# Antibody variants against an Actinomycetes carrier domain-containing protein

The target is a carrier domain-containing protein from Actinomycetes.

Target sequence: MTELDDTASVVLNTLSEVLGKPIGELRAREALATHGWDSLSSLEALSRLESRLAVTLDLRAYHAAHTVTALIDLVAAAATSNAGAGRRG

Starting antibody Fv, numbered sequentially along each chain: VH: QVQLVQSGAEVKKPGSSVKVSCKASGGTFSNYAYSWVRQAPGQGLEYLGEVDPKYDLINYNKKFKGRVTITADKSTSTAYMELSSLRSEDTAVYYCARFDYPEDDDEYNYDYWGQGTMVTVSS VL: DVVMTQSPLSLPVTLGQPASISCRSSQSLVDNKGKSYLNWFQQRPGQSPRRLIYKASIRDSGVPDRFSGSGSGTDFTLKISRVEAEDVGVYYCMQTFFLPLTFGQGTKLEIK

Predicted structure:
Amino acid sequence: MTELDDTASVVLNTLSEVLGKPIGELRAREALATHGWDSLSSLEALSRLESRLAVTLDLRAYHAAHTVTALIDLVAAAATSNAGAGRRG
Amino acid sequence: QVQLVQSGAEVKKPGSSVKVSCKASGGTFSNYAYSWVRQAPGQGLEYLGEVDPKYDLINYNKKFKGRVTITADKSTSTAYMELSSLRSEDTAVYYCARFDYPEDDDEYNYDYWGQGTMVTVSS
Amino acid sequence: DVVMTQSPLSLPVTLGQPASISCRSSQSLVDNKGKSYLNWFQQRPGQSPRRLIYKASIRDSGVPDRFSGSGSGTDFTLKISRVEAEDVGVYYCMQTFFLPLTFGQGTKLEIK
């Protein structure tokens, strides 16, 4: 189970797995497109992120996120909202 | 040329906090990530987390369950690590290190380590 | 977390003889360009660690050429072709592909 304070690590590790890139390269180049981000890798990453963090991401916001930092911010907001609300679903 | 200089040794009681500083000189502070690694007496190396001042990104080892806070102050070229709710098993030498990978060329030659800060937690 | 496993944990060596240290990761450390993100460190008694090798096989500047690294993916080896007295210390592998960064347990090299 991933703790909320590890959100950046979970996002970065997920991108590393899906894109086949080490953490350092993902931080060095923020634009996801420079890492071969496409519809297939995007869907695979989405599935892993939602499962690992037990969140449901806003798909419009997800598809609008074009940088590593934007993905981290999106996922962190979803994880915080879910935990703070104590809600299901 | 590049130096990481850490704050001095500390003796702490269980349940308290410690904040260790790491001042970088001889380079551009914000171009590198700064990692914190500890070593208990006679034990191996353990990563605590890191800060990347350029992107304001912070990553923690989840093993510390929110007890560690890592920050950077660009104006003083200083990275900080604070460990709270100290226990006797937190007795260790705490190192800061710069061993991130530069993005663009082969000039990535050395990591740099601070001299270490001994933190002793005893009643 | 990626588990890094070193072997042996204790390595007594006669001066002038070769030494070999193994490191295995629980996950592949190779990127899409075939580079493996595995570093080797040396820690002499009473000193901070010092990186010897990065990206599995690239020797840092100023590191004697008797040190070499090899391997890819999950299996890595550090070799010292002729051990000298100054080589006494603990050697660590560390992966830099995934967070958290993780170290092997260390291999203590001693002169027997």
């Amino acid at each position: 189970m991933t703790e909320l304070d590890d959100t950046a690590s979970v996002v970065l590790n997920t991108l590393s797995e899906v894109l086949g890139k080490p953490i350092g390269e993902l931080r060095a180049r923020e634009a996801l497109a420079t890492h071969g981000w496409d519809s297939l890798s995007s869907l695979e990453a989405l599935s892993r992120l939602e499962s690992r963090l037990a969140v449901t991401l806003d798909l419009r916001a997800y598809h609008a996120a074009h940088t590593v930092t934007a993905l981290i911010d999106l996922v962190a907001a979803a994880a915080t909202s879910n935990a703070g609300a104590g809600r299901r679903g | 040329q590049v130096q990481l200089v850490q704050s001095g040794a500390e003796v702490k009681k269980p349940g308290s906090s410690v904040k260790v500083s790491c001042k970088a000189s001889g380079g551009t502070f914000s171009n590198y990530a700064y990692s914190w690694v500890r070593q208990a007496p006679g034990q191996g190396l353990e990563y605590l987390g890191e800060v990347d001042p350029k992107y304001d990104l912070i990553n923690y080892n989840k093993k510390f369950k929110g007890r560690v806070t890592i920050t950077a102050d660009k104006s003083t070229s200083t990275a900080y690590m604070e460990l709270s709710s100290l226990r006797s098993e937190d007795t260790a030498v705490y190192y800061c290190a710069r061993f991130d990978y530069p993005e663009d060329d082969d000039e990535y030659n050395y990591d740099y380590w601070g001299q270490g800060t001994m933190v002793t937690v005893s009643s | 977390d990626v588990v890094m496993t070193q072997s042996p944990l204790s390595l007594p060596v006669t001066l002038g003889q070769p030494a070999s240290i193994s490191c295995r990761s629980s996950q592949s450390l190779v990127d899409n360009k075939g580079k493996s993100y595995l570093n080797w460190f040396q820690q002499r008694p009473g000193q901070s660690p010092r990186r010897l090798i990065y990206k599995a096989s690239i020797r840092d500047s100023g590191v004697p050429d008797r040190f070499s690294g090899s391997g890819s993916g999950t299996d890595f080896t550090l070799k010292i072709s002729r051990v000298e007295a100054e080589d006494v210390g603990v050697y660590y592998c560390m992966q830099t592909f995934f967070l958290p960064l993780t170290f092997g347990q260390g291999t203590k090299l001693e002169i027997k």

All structures and outcomes here are computed predictions, unconfirmed by experiment.

## 1. What does light-chain F97L do?

Prediction: F97L is expected to hurt badly. In the baseline, this CDR-L3 phenylalanine rests against target S16, K21 and P22, and its backbone hydrogen-bonds to that of target I23. With leucine, the antibody cannot be placed reliably, which suggests that the broad aromatic ring helps seat the loop. F97 stays.

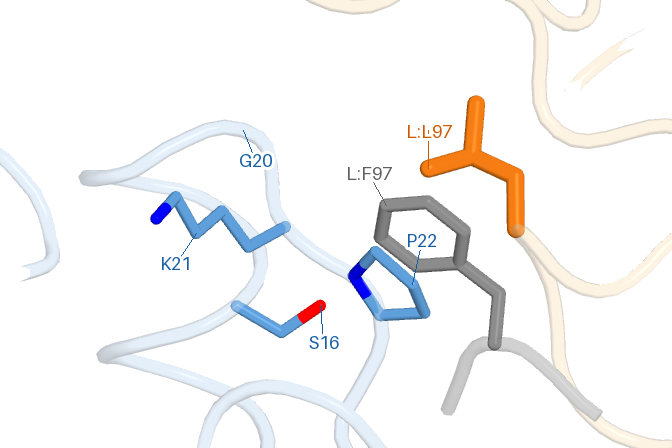
Light-chain F97L, with the old side chain gray, the new one orange, and target S16, G20, K21 and P22 blue. These views use one predicted model apiece and draw its polar contacts as dashes; a bond that most other predictions lack is treated as absent in the text.

## 2. What about light-chain N32Q with F98N?

Prediction: The pair leaves computed binding about level. Light-chain N32 hydrogen-bonds to the backbone at target L19 and G20, whereas Q32 has no stable partner. Light-chain F98 covers target N13, S16 and E17, whereas N98 only grazes L19 and G20. The antibody also docks differently, so the tie says little about the original contacts. Neither mutation is kept.

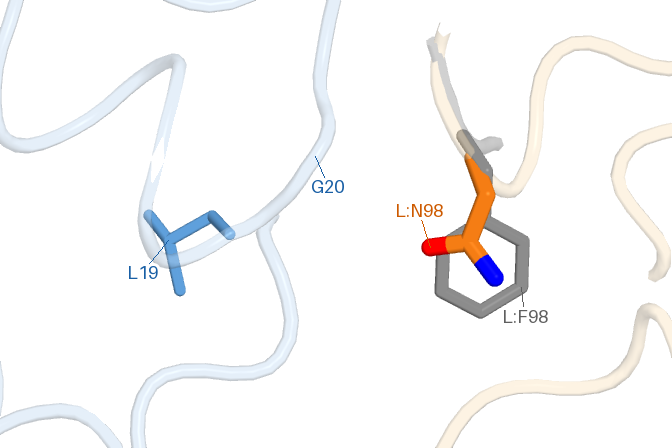
Light-chain F98N near target L19 and G20, with the old binder overlaid on the new pose.

## 3. How does heavy-chain Y55K fare?

Prediction: Y55K is a predicted gain. Like tyrosine, this CDR-H2 lysine lies against target E30, but it adds a hydrogen bond to the backbone of target R27. Heavy-chain E50 and N59 also gain contacts with R27. A flexible, positive side chain plausibly suits a spot offering a backbone carbonyl beside an acid. This variant becomes the baseline.

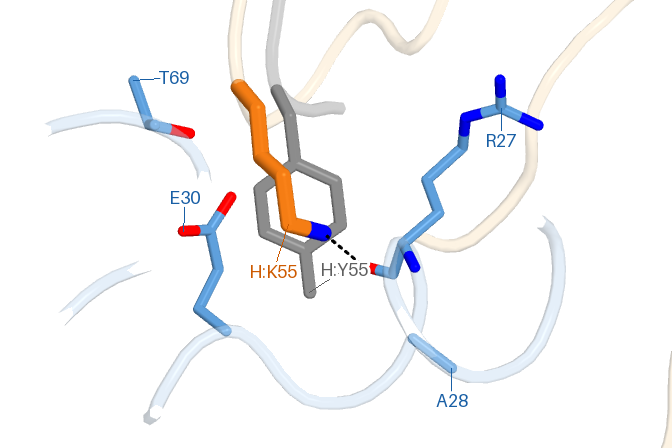
Heavy-chain Y55K with target R27, A28, E30 and T69.

## 4. What happens with heavy-chain N59Q and light-chain D31E?

Prediction: Computed binding goes down sharply. In the baseline, heavy-chain N59 hydrogen-bonds to target R27, and light-chain D31 sits near the similarly charged target E25. Each mutation lengthens a side chain by one carbon, and together they leave no dependable docking. Reach may matter at either site. Both are dropped.

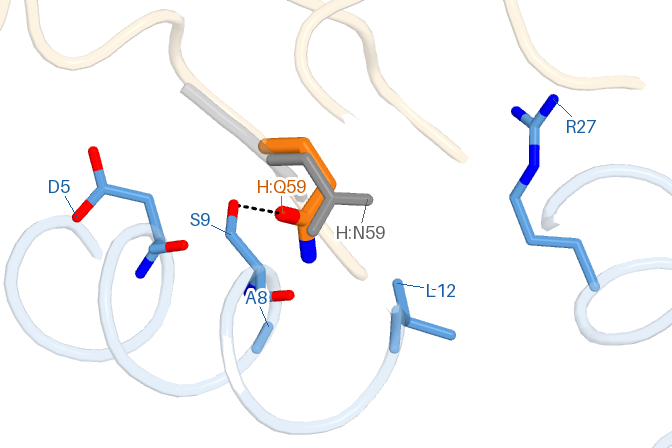
Heavy-chain N59Q with target D5, A8, S9, L12 and R27.

## 5. What does heavy-chain E103D do?

Prediction: E103D is computed to be neutral. The CDR-H3 glutamate lies near the negative target E25, while the shorter aspartate forms a salt bridge with target R29. That looks attractive, but water may screen these charges enough to blunt the difference. The baseline keeps E103.

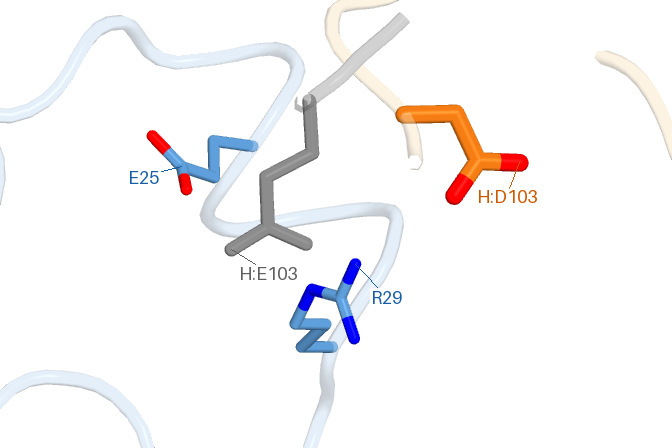
Heavy-chain E103D with target E25 and R29.

## 6. How does light-chain N32F compare?

Prediction: N32F comes out behind. This CDR-L1 position retains its backbone hydrogen bond with target G20 but loses the bond to the backbone of target L19. The ring leans on target K21 instead, and heavy-chain E103 meets target A28. The added packing apparently cannot replace the polar contact, and N32 stays.

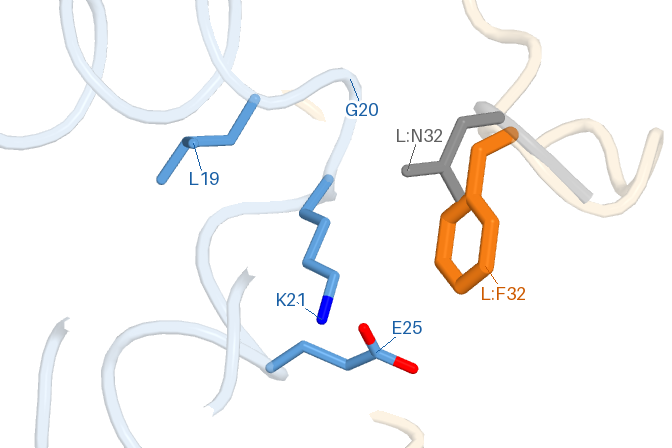
Light-chain N32F with target L19, G20, K21 and E25.

## 7. What about heavy-chain L57I with D104M?

Prediction: The pair is expected to help. Heavy-chain position 57 sits against target I72 as either leucine or isoleucine, and position 104 makes no lasting target contact before or after. Heavy-chain E50 even loses its packing against target R27, so the contacts do not explain the gain. Both mutations join the baseline.

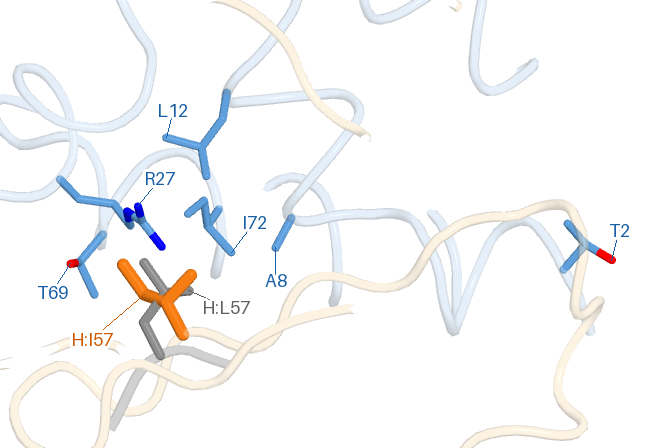
Heavy-chain L57I with target residues including L12, R27, T69 and I72.

## 8. What follows from heavy-chain K55Y and light-chain F98H?

Prediction: This is a large predicted loss. Heavy-chain K55 engages target R27 and E30, and light-chain F98 rests on target S16 and E17, but the variant has no trustworthy placement. The starting design docks with Y55, which casts suspicion on the more polar histidine, though F98H is not tested alone. The baseline stands.

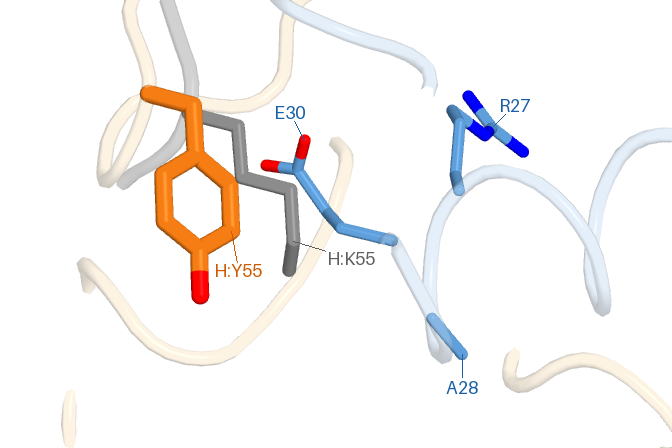
Heavy-chain K55Y near target R27, A28 and E30, with the variant overlaid on the baseline pose.

## 9. How do heavy-chain A33L and I58L fare?

Prediction: Together they are computed to be unfavorable. In the heavy chain, L33 presses against target R27, which alanine only brushes, and Y101 also meets R27. Position 58 shifts its faint contact from target A8 to D5, while neighboring I57 loses target I72. That lost hydrophobic contact may outweigh the new packing. Neither mutation is kept.

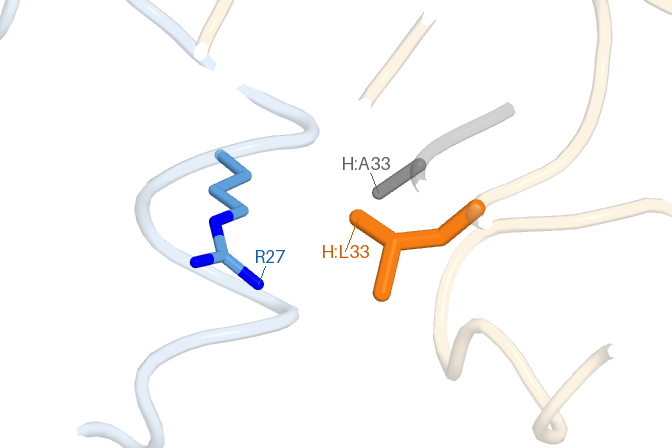
Heavy-chain A33L with target R27.

## 10. What about light-chain D31V with F98L?

Prediction: The variant comes out far behind. In the light chain, V31 removes the negative charge near target E25 and touches target G20. L98 contacts target N13 in place of S16 and E17, while F97 picks up S16. Losing either the ring at 98 or the polarity at 31 could be responsible. Both mutations are dropped.

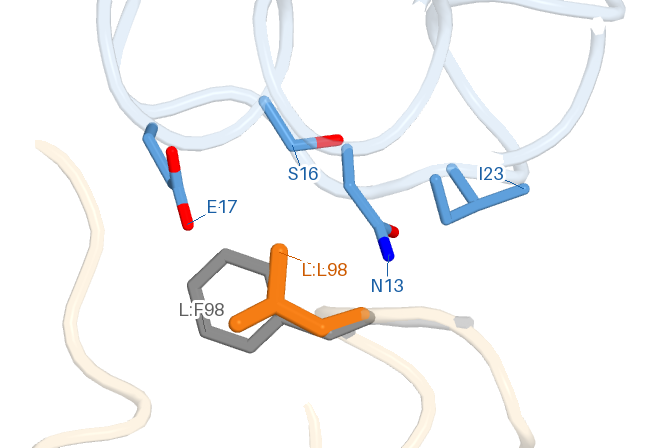
Light-chain F98L with target N13, S16, E17 and I23.

## 11. What does light-chain D31Q do?

Prediction: D31Q sends computed binding steeply down. Glutamine replaces the like-charge pairing with a hydrogen bond to target E25 and rests on target P22, while heavy-chain N59 gains a bond to the backbone of target S9. However, light-chain N32 loses its hydrogen bonds to target L19 and G20. The longer side chain seems to gain contacts at its neighbor's expense. D31 stays.

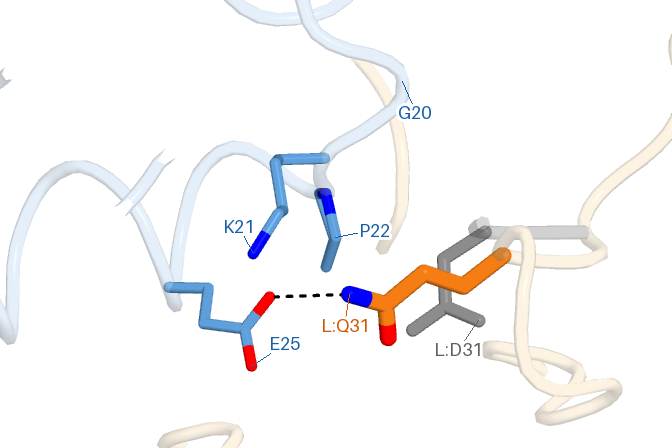
Light-chain D31Q with target G20, K21, P22 and E25.

## 12. How does heavy-chain I57W compare?

Prediction: I57W is expected to make little difference. Tryptophan keeps the contact with target I72, extends to L12, R27 and V68, and hydrogen-bonds to T69. Target R27 also gains packing from heavy-chain A33 and a salt bridge with heavy-chain D52. The contacts do not explain why this larger footprint brings no benefit. The baseline keeps I57.

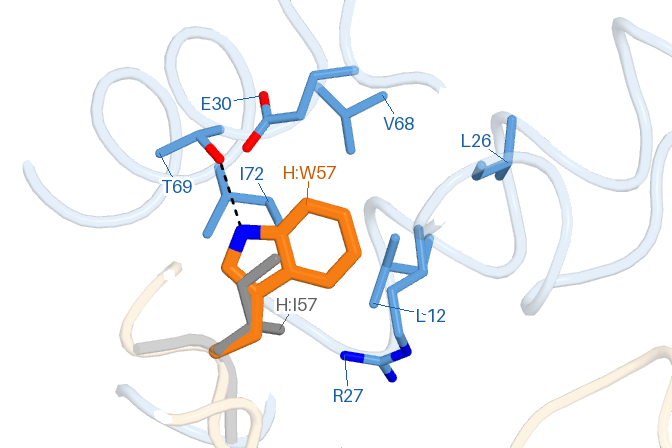
Heavy-chain I57W with target residues including L12, R27, V68, T69 and I72.

## 13. What happens with heavy-chain I58W and light-chain N32Y?

Prediction: The pair is a predicted loss. Light-chain Y32, like F32, keeps the backbone bond to target G20 but trades the L19 bond for contact with K21. Heavy-chain W58 merely skims target L4 and D5 in addition to A8. Although light-chain F97 gains packing, heavy-chain I57 loses target I72 and heavy-chain N59 loses its bond to target S9. Either mutation could contribute, and neither is kept.

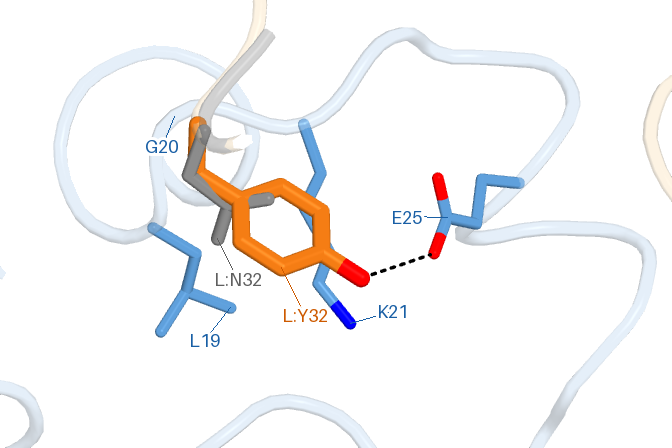
Light-chain N32Y with target L19, G20, K21 and E25.

## 14. How do light-chain T96V and F98M fare?

Prediction: They come out about even with the baseline. Light-chain position 96 only brushes target P22 and I23 with either side chain. Light-chain M98 lies against target N13 and E17, where phenylalanine meets S16 and E17, so a long, flexible hydrophobic group may stand in for the ring. The baseline is unchanged.

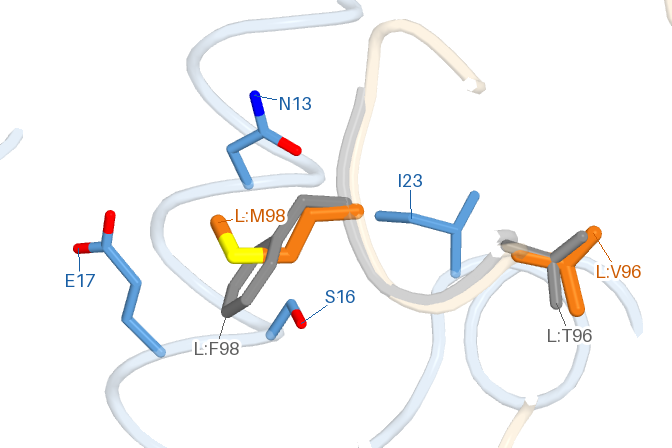
Light-chain F98M and T96V with target N13, S16, E17 and I23.

## 15. What about light-chain Y37D with F98G?

Prediction: The combination is expected to hurt. Light-chain position 37 still contacts target P22, but G98 gives up target S16 and E17 and only grazes N13 and I23. New salt bridges join heavy-chain D52 to target R27 and light-chain K55 to target E25, yet apparently cannot make up for removing both rings. The variant is set aside.

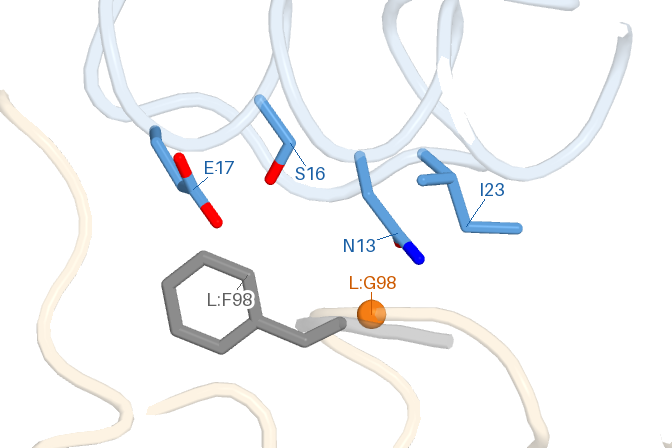
Light-chain F98G with target N13, S16, E17 and I23.

## 16. What follows from heavy-chain D111I and light-chain D31S?

Prediction: Computed binding goes up. Light-chain S31 removes the negative charge near target E25 and lightly touches target G20 and P22, while light-chain N32 adds packing against G20. Heavy-chain K55 gains a salt bridge with target E30, and heavy-chain Y101 meets target R27.

Serine may relieve repulsion without disturbing its neighbor as glutamine does. Heavy-chain position 111 has no persistent target contact in either form, but it could act indirectly, so the credit cannot be divided. Both mutations enter the baseline.

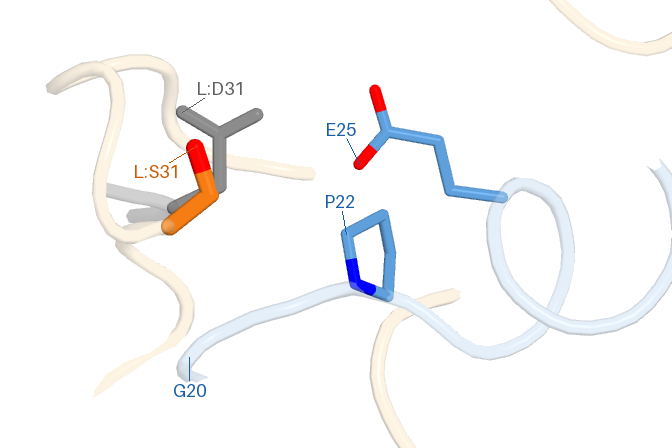
Light-chain D31S with target G20, P22 and E25.

## 17. What does heavy-chain A33I do?

Prediction: A33I leaves computed binding essentially unchanged. Isoleucine turns a glancing CDR-H1 contact with target R27 into closer packing, while light-chain F97 loses target S16. The effects may cancel, and A33 stays.

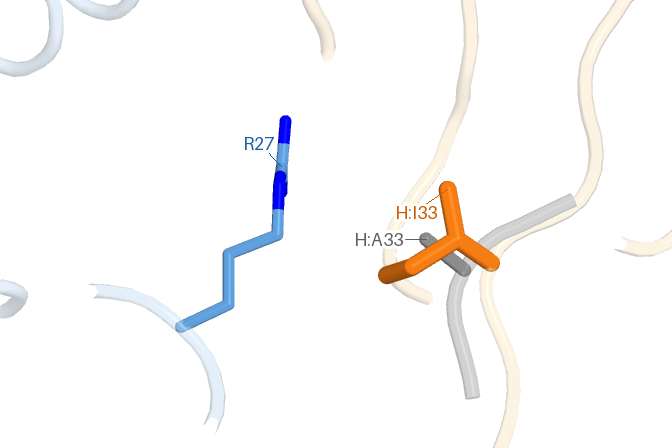
Heavy-chain A33I with target R27.

## What does this target want from a binder?

The best design is variant 16, which comes out far ahead of the start in the prediction and has a confidently modelled interface. It carries heavy-chain Y55K, L57I, D104M and D111I, plus light-chain D31S.

Final sequence: VH: QVQLVQSGAEVKKPGSSVKVSCKASGGTFSNYAYSWVRQAPGQGLEYLGEVDPKKDIINYNKKFKGRVTITADKSTSTAYMELSSLRSEDTAVYYCARFDYPEMDDEYNYIYWGQGTMVTVSS VL: DVVMTQSPLSLPVTLGQPASISCRSSQSLVSNKGKSYLNWFQQRPGQSPRRLIYKASIRDSGVPDRFSGSGSGTDFTLKISRVEAEDVGVYYCMQTFFLPLTFGQGTKLEIK

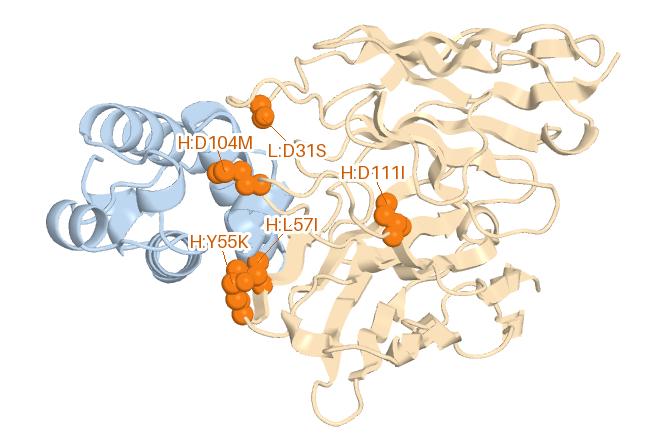
The whole final complex, with the target pale blue, the binder pale orange and side chains that differ from the start as orange spheres.

On the light chain, the predictions favor broad hydrophobic side chains in CDR-L3. Aromatic F97 covers target S16 and G20 through P22, while L99 lies against target S9, L12 and I23. Position 98 faces target N13, S16 and E17 and appears to suit phenylalanine or perhaps methionine, though it only changes alongside other mutations. In CDR-L1, the favored arrangement is a small polar residue at 31, asparagine at 32 to bond with the target backbone, and Y37 against target P22.

On the heavy chain, the predictions favor polar partners around target R27: salt bridges from E50 and D52, and hydrogen bonds from K55 and N59, with Y101 packed alongside. Lysine at 55 also complements target E30. Position 57 supplies a hydrophobic contact with target I72, where tryptophan offers no predicted advantage over isoleucine.

The predictions argue against leucine at light-chain 97, aromatic rings at light-chain 32 and longer side chains at light-chain 31. From paired mutations only, they also caution against histidine, leucine or glycine at light-chain 98 and against replacing heavy-chain I58. Throughout, an added contact is a poor guide on its own, especially when a neighboring residue loses its hold on the target.